# A minibinder on the helical flank of a Shewanellaceae glutathione S-transferase

The surface covered by the binder was a patch of helices and connecting loops, where nonpolar side chains lay beside acidic ones and exposed backbone groups. It belonged to a Shewanellaceae protein annotated as a glutathione S-transferase, N-terminal domain protein, of which the sequence below may be a single domain. All structures and binding effects described here were computed, and none was measured.

Target sequence: MKLLCSLASPYARCVRTLIRYLGIKDIEEVLVNPMENTAELLDVNPLGQIPCLITNDGVPIFDSEVIMRYLDAELGEQQMFGGQVNNWVLQCQYSMIKGLIDSAVKLRQEQMREEEGVRSAFWTSRFEQALLRGLMQMEHQSVITQATIQAPQLALICLLDYVDFRHPELDWRKVAPATSLWFSEMRDLPAFVETRPA

Starting binder: GLSPAEIIARLLLRLQQRYELSKNAKNSKSPKYIISDEHFKRHFKRLLEAAKEQGISPEEIIEAVEQEAKENKDDKEAAKIVIKLIKENS

The 90-residue minibinder met the target through its first two helices and the loop between them. Each variant was made from the current lead, initially the starting binder, and compared with it. Substituted residues always belong to the binder.

## 1. Position 15

The first variant had asparagine in place of Leu15, a first-helix residue that rested against the target's Glu185. The sequence containing it was predicted to bind the target much more loosely, and was set aside. Asn15 only grazed Glu185. A short polar amide probably made a poor replacement for leucine's nonpolar bulk, and it also favors a helix less.

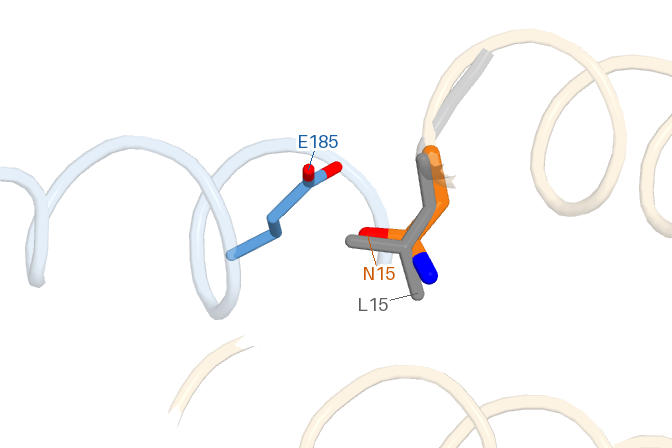
Asparagine (orange) in place of Leu15 (gray), with the target's Glu185 (blue). These views use one predicted model apiece and draw its polar contacts as dashes; the text counts only contacts that most of the models share.

## 2. Positions 32 and 34

This variant had isoleucine in place of Lys32 and phenylalanine in place of Ile34, both in the loop. Lys32 had lain against the target's Tyr21 and hydrogen-bonded to Gln79, while Ile34 brushed Pro190. Modelled binding was essentially unaltered, and the lead stood. Ile32 lost the hydrogen bond but touched the target's Tyr21, Ala191 and Phe192, perhaps an even trade. Phe34 still only brushed Pro190.

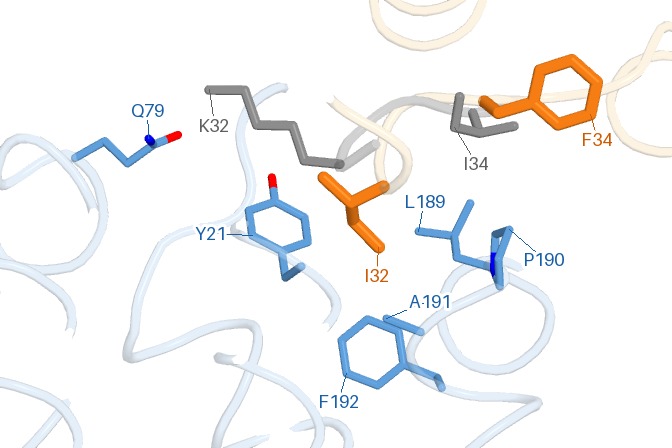
Isoleucine at 32 and phenylalanine at 34, with the target's Tyr21, Gln79 and Leu189 to Phe192.

## 3. Positions 7 and 32

Leucine went in place of Ile7, which met the target's Ala178 from the first helix, and histidine in place of Lys32, the partner of Tyr21 and Gln79. Predicted affinity held, and neither was kept. Leu7 still met Ala178, whereas His32 made no lasting contact. The binder's Arg18 gained a hydrogen bond to the target's Gln146 backbone and a contact with Ala147. The lysine's contacts thus seemed dispensable, or at least replaceable.

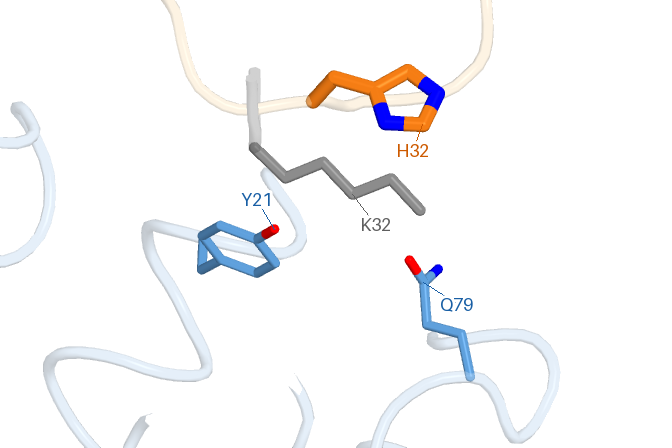
Histidine in place of Lys32, with the target's Tyr21 and Gln79.

## 4. Position 43

In the second helix, arginine went in place of His43, which had touched the target's Glu185 and Asp188 and hydrogen-bonded to the latter. The resulting sequence was predicted to bind more tightly and became the current lead.

Arg43 stayed against Glu185 and formed a salt bridge with Asp188. Long and reliably charged, arginine probably suited this acidic spot better than a mostly neutral histidine. The rest of the interface also shifted. The binder's Arg42 gave up its own bridge to Asp188, while Ile7 and Ile35 left the target's Ala178 and Leu189. The binder's Leu2 gained a backbone-to-backbone hydrogen bond with the target's His140, and Ile34 settled against Pro190.

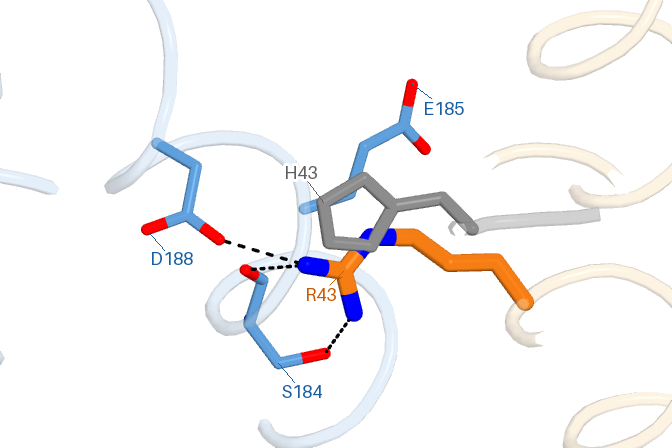
Arginine in place of His43, with the target's Ser184, Glu185 and Asp188.

## 5. Position 15

Asparagine was tried in place of Leu15 again, in a lead where the leucine only skimmed the target's Glu185. The model indicated impaired binding, and leucine stayed. Asn15 also skimmed Glu185, but the binder's Arg43 lost its bridge to Asp188 and turned to the target's Leu181, and Arg10 hydrogen-bonded to Thr145. With so little direct contact, the leucine may have mattered by supporting the binder's own structure.

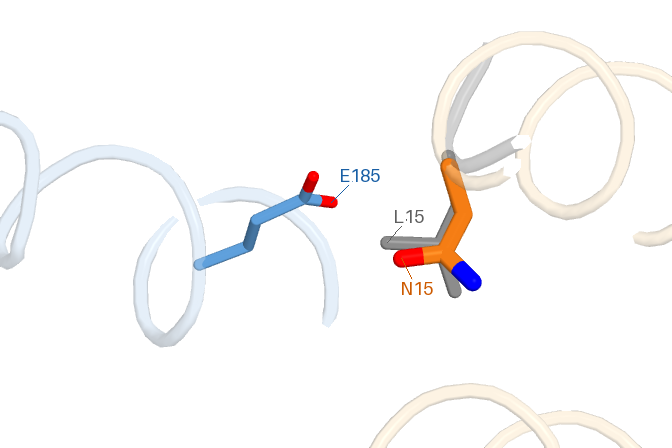
Asparagine in place of Leu15, with the target's Glu185.

## 6. Positions 50 and 76

This variant had leucine in place of Ala50, which scarcely reached the target's Leu181 from the second helix, and alanine in place of Lys76, a fourth-helix residue with no stable target contact. Predicted affinity rose, and both were carried forward.

Leu50 spread across the target's Pro177, Ala178 and Leu181, and the binder's Leu11 gained contacts with Ile144 and Ala178. Ala76 remained off the interface. Fuller burial of this nonpolar patch was a plausible explanation, although neither substitution was tested alone.

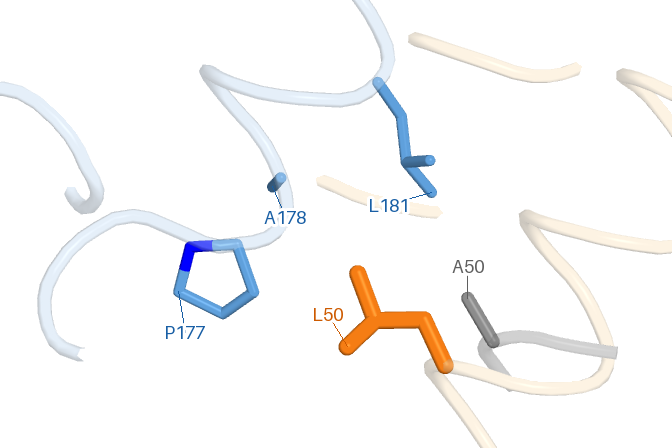
Leucine in place of Ala50, with the target's Pro177, Ala178 and Leu181.

## 7. Positions 4 and 11

The first helix received asparagine in place of Pro4, which had no persistent target contact, and isoleucine in place of Leu11, which lay against the target's Ile144, Ala178 and Trp182. This sequence was expected to bind more loosely and was dropped. Ile11 kept Ile144 and Ala178 but lost Trp182. Asn4 grazed the target's His140, and Ile7 picked up Glu139. Isoleucine branches nearer the backbone and may have fitted less well, but losing the proline could also have contributed.

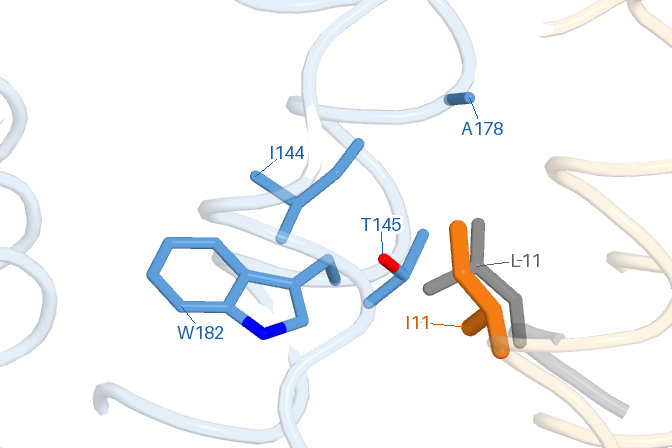
Isoleucine in place of Leu11, with the target's Ile144, Thr145, Ala178 and Trp182.

## 8. Position 47

Isoleucine went in place of Leu47, a second-helix residue resting on the target's Leu181. The model gave about the same binding, so the lead was retained. Ile47 made only glancing contact with Leu181, and the binder's Leu11 lost the target's Ile144. Leucine's particular fit at 47 apparently contributed little.

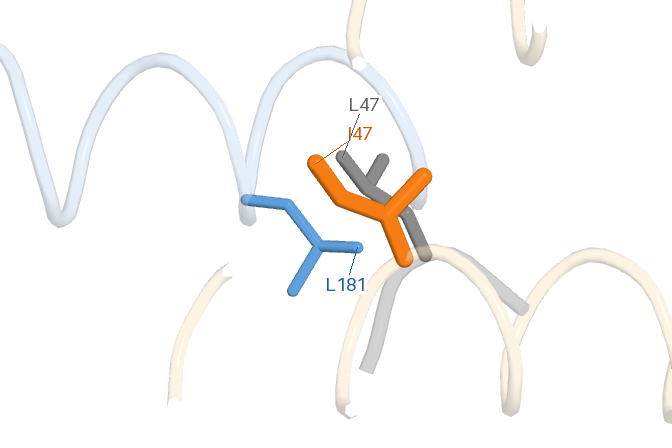
Isoleucine in place of Leu47, with the target's Leu181.

## 9. Positions 43 and 50

Histidine went back in place of Arg43, which bridged to the target's Asp188, and alanine in place of Leu50, which covered Pro177, Ala178 and Leu181. Predicted affinity fell sharply, and the lead stood.

His43 hydrogen-bonded to Asp188 and the binder's Arg42 regained its salt bridge, but Ala50 reached only Leu181. The binder's Leu2 and Ile7 lost the target's His140, and Leu11 lost Ala178. The outcome agreed with the earlier gains at 43 and 50 without separating their contributions.

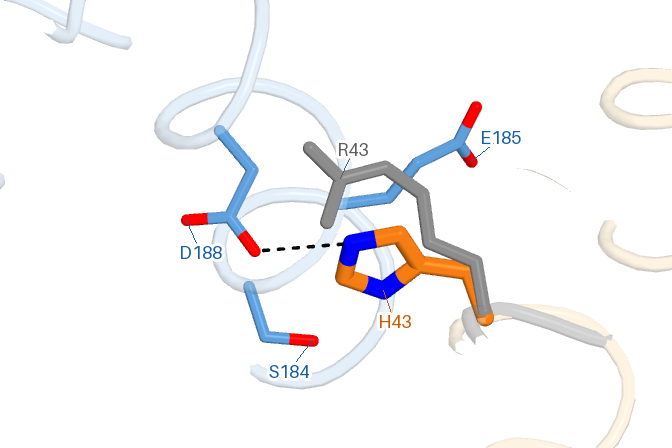
Histidine in place of Arg43, with the target's Ser184, Glu185 and Asp188, and the previous binder superposed on the new pose.

## 10. Positions 14 and 33

This variant had phenylalanine in place of Arg14 and tryptophan in place of Tyr33. From the first helix, Arg14 had lain along the target's Thr145, Gln146 and Ala147, hydrogen-bonding to the Thr145 backbone. Tyr33, in the loop, had touched Leu189. The sequence was predicted to bind far more loosely and was discarded. The model could not place it reliably, so its contacts were uncertain. Phenylalanine could not supply arginine's hydrogen bond, but either bulky ring might have been responsible.

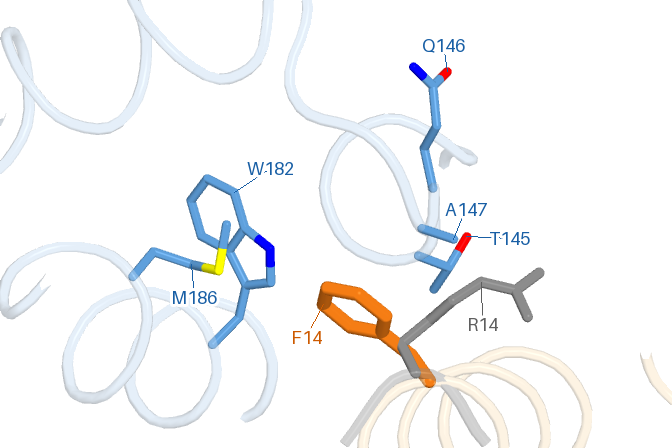
Phenylalanine in place of Arg14, with the target's Thr145 to Ala147, Trp182 and Met186.

## 11. Positions 7 and 47

Threonine went in place of Ile7, which by then lay against the target's His140, and tyrosine in place of Leu47, the neighbor of Leu181. The model indicated improved binding, and this variant became the current lead.

Thr7 hydrogen-bonded to His140. Tyr47 kept the Leu181 contact and added a hydrogen bond to the target's Trp182 backbone, while the binder's Leu11 traded Ala178 for Thr145. Each new side chain offered a hydroxyl where only hydrocarbon had been, which probably satisfied polar groups bordering the nonpolar patch. Their separate contributions were unknown.

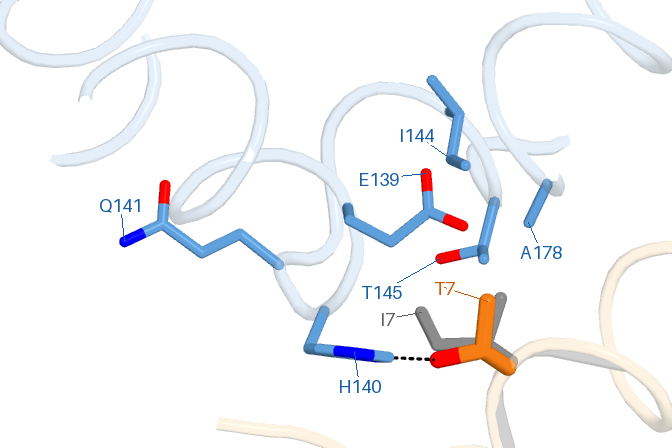
Threonine in place of Ile7, with the target's Glu139 to Gln141, Ile144, Thr145 and Ala178.

## 12. Position 46

Glutamate went in place of Arg46, a second-helix residue leaning on the target's Leu181. Predicted affinity held, and arginine was retained. Glu46 leaned on Leu181 too, and the binder's Arg43 gained hydrogen bonds to the target's Ser184. The contact at 46 probably used the side chain's hydrocarbon stem, making its charge unimportant.

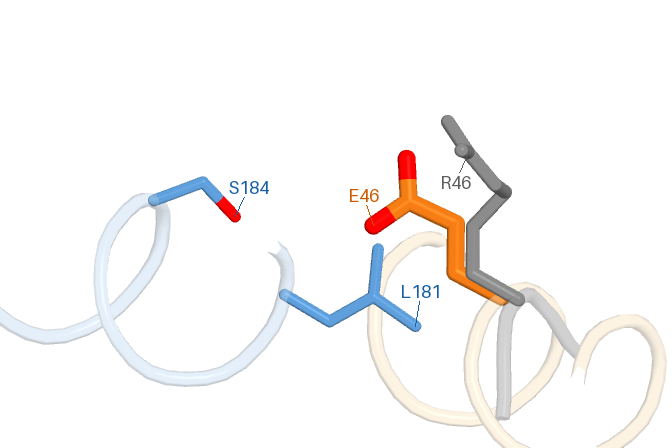
Glutamate in place of Arg46, with the target's Leu181 and Ser184.

## 13. Positions 14 and 33

This variant had leucine in place of Arg14, the hydrogen-bond donor to the target's Thr145 backbone, and glutamine in place of Tyr33, which rested on Leu189. It was predicted to bind much more loosely and was not kept.

Leu14 still covered Thr145 to Ala147, but without the hydrogen bond. Gln33 kept Leu189 and hydrogen-bonded to the target's Glu185. The binder's Arg43 exchanged its Asp188 bridge for a bond to Ser184, and Lys32 and Tyr47 lost their bonds to Gln79 and Trp182. Nonpolar coverage at 14 may have been insufficient, although Tyr33 had again changed alongside it.

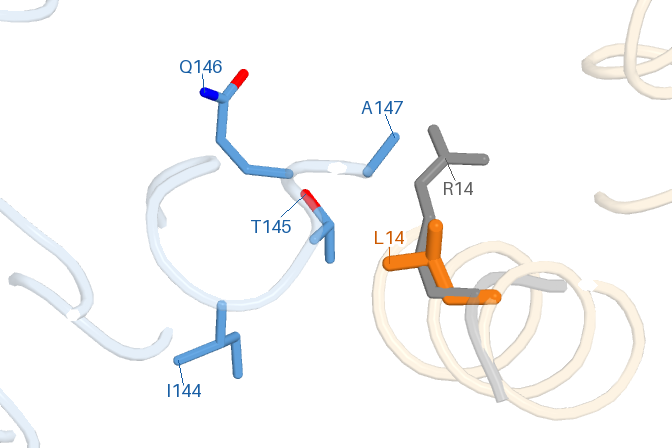
Leucine in place of Arg14, with the target's Ile144 to Ala147.

## 14. Position 24

Aspartate went in place of Asn24, a first-helix residue that did not engage the target. Modelled binding was about the same, and the lead stood. Asp24 also stayed clear, presumably leaving its charge too distant to matter.

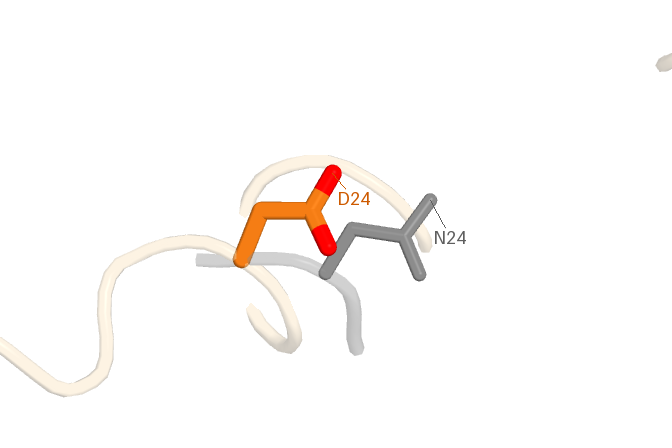
Aspartate in place of Asn24, with no target residue near enough to draw.

## 15. Positions 71 and 81

Lysine went in place of Glu71 in the third helix, and valine in place of Ile81 in the fourth. Neither original residue had a lasting target contact. Predicted affinity held, and neither substitution was kept. The replacements also lay off the interface, which probably explained why even a charge reversal was tolerated.

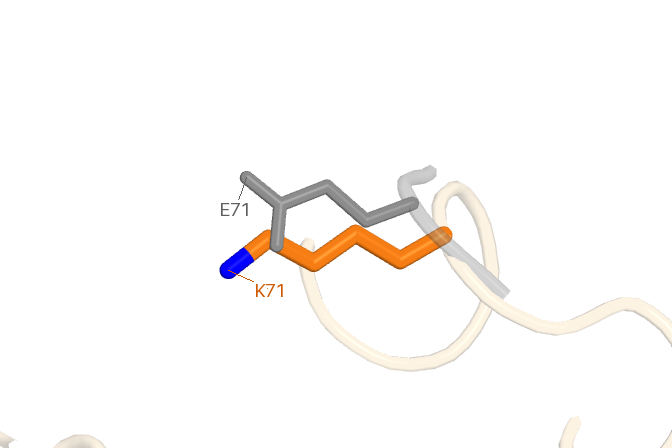
Lysine in place of Glu71, with no target residue close enough to show.

## 16. Position 19

Phenylalanine went in place of Tyr19, a first-helix residue without consistent target contact. The sequence was expected to bind about as tightly, and tyrosine stayed. Phe19 gained no contact, and the missing hydroxyl seemed to have had no role in recognition.

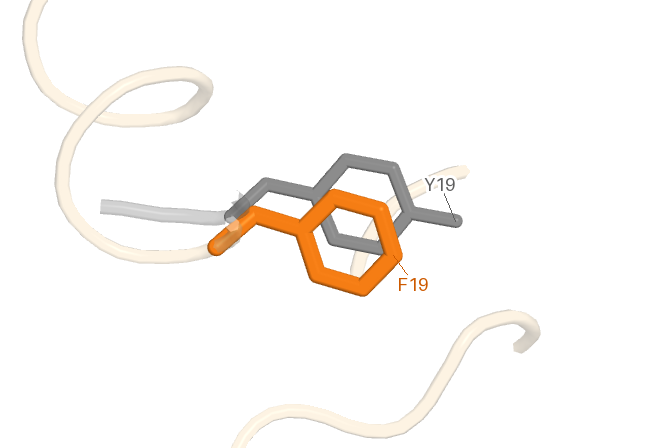
Phenylalanine in place of Tyr19, with no target residue in drawing range.

## 17. Positions 58 and 81

Alanine went in place of Pro58 in the third helix, with valine in place of Ile81 in the fourth, both outside the interface. The model showed essentially unaltered binding, and the lead stood. Neither replacement engaged the target, and the fold apparently accommodated both.

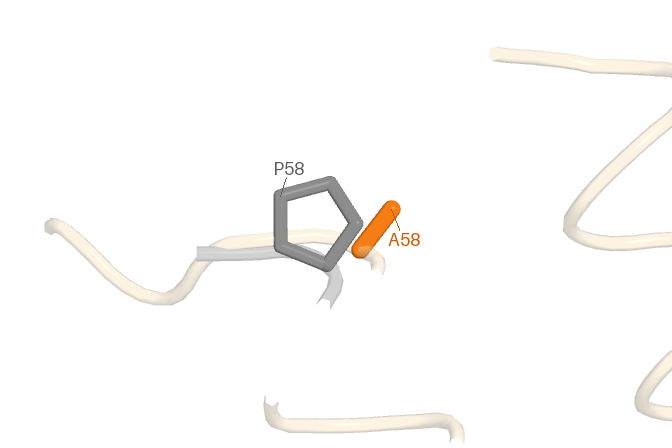
Alanine in place of Pro58, with no target residue near enough to draw.

## What the target wanted from a binder

The best design was variant 11, which differed from the start by Thr7, Arg43, Tyr47, Leu50 and Ala76. It was predicted to bind far better than the starting binder, with a confidently modelled interface.

Final binder: GLSPAETIARLLLRLQQRYELSKNAKNSKSPKYIISDEHFKRRFKRYLELAKEQGISPEEIIEAVEQEAKENKDDAEAAKIVIKLIKENS

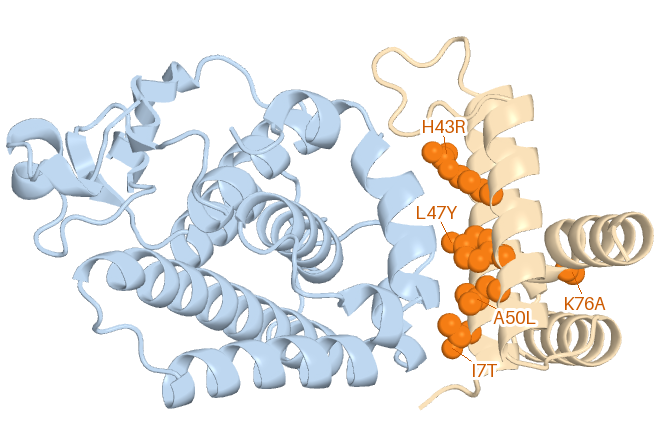
The final complex, with the target pale blue, the binder pale orange and the substituted side chains as orange spheres.

The predictions favored nonpolar bulk over the target's Pro177, Ala178 and Leu181, supplied by the binder's Leu50 and Tyr47, with Leu11 reaching Ile144, Thr145 and Trp182. Around this patch they favored hydrogen bonds, from the binder's Thr7 to His140, Tyr47 to the Trp182 backbone and Arg14 to the Thr145 backbone. At the target's Asp188 they favored arginine at 43, the only gain traced to a single substitution. The binder's Arg18 bridged to Glu185 but was never varied.

The predictions argued against asparagine at 15 and histidine at 43. Less certainly, because the evidence came from paired substitutions, they disfavored alanine at 50, isoleucine at 11, and nonpolar residues at 14 combined with loss of Tyr33. Positions 32, 34 and 46 tolerated the replacements tried, and variants altered only away from the interface brought no predicted gain.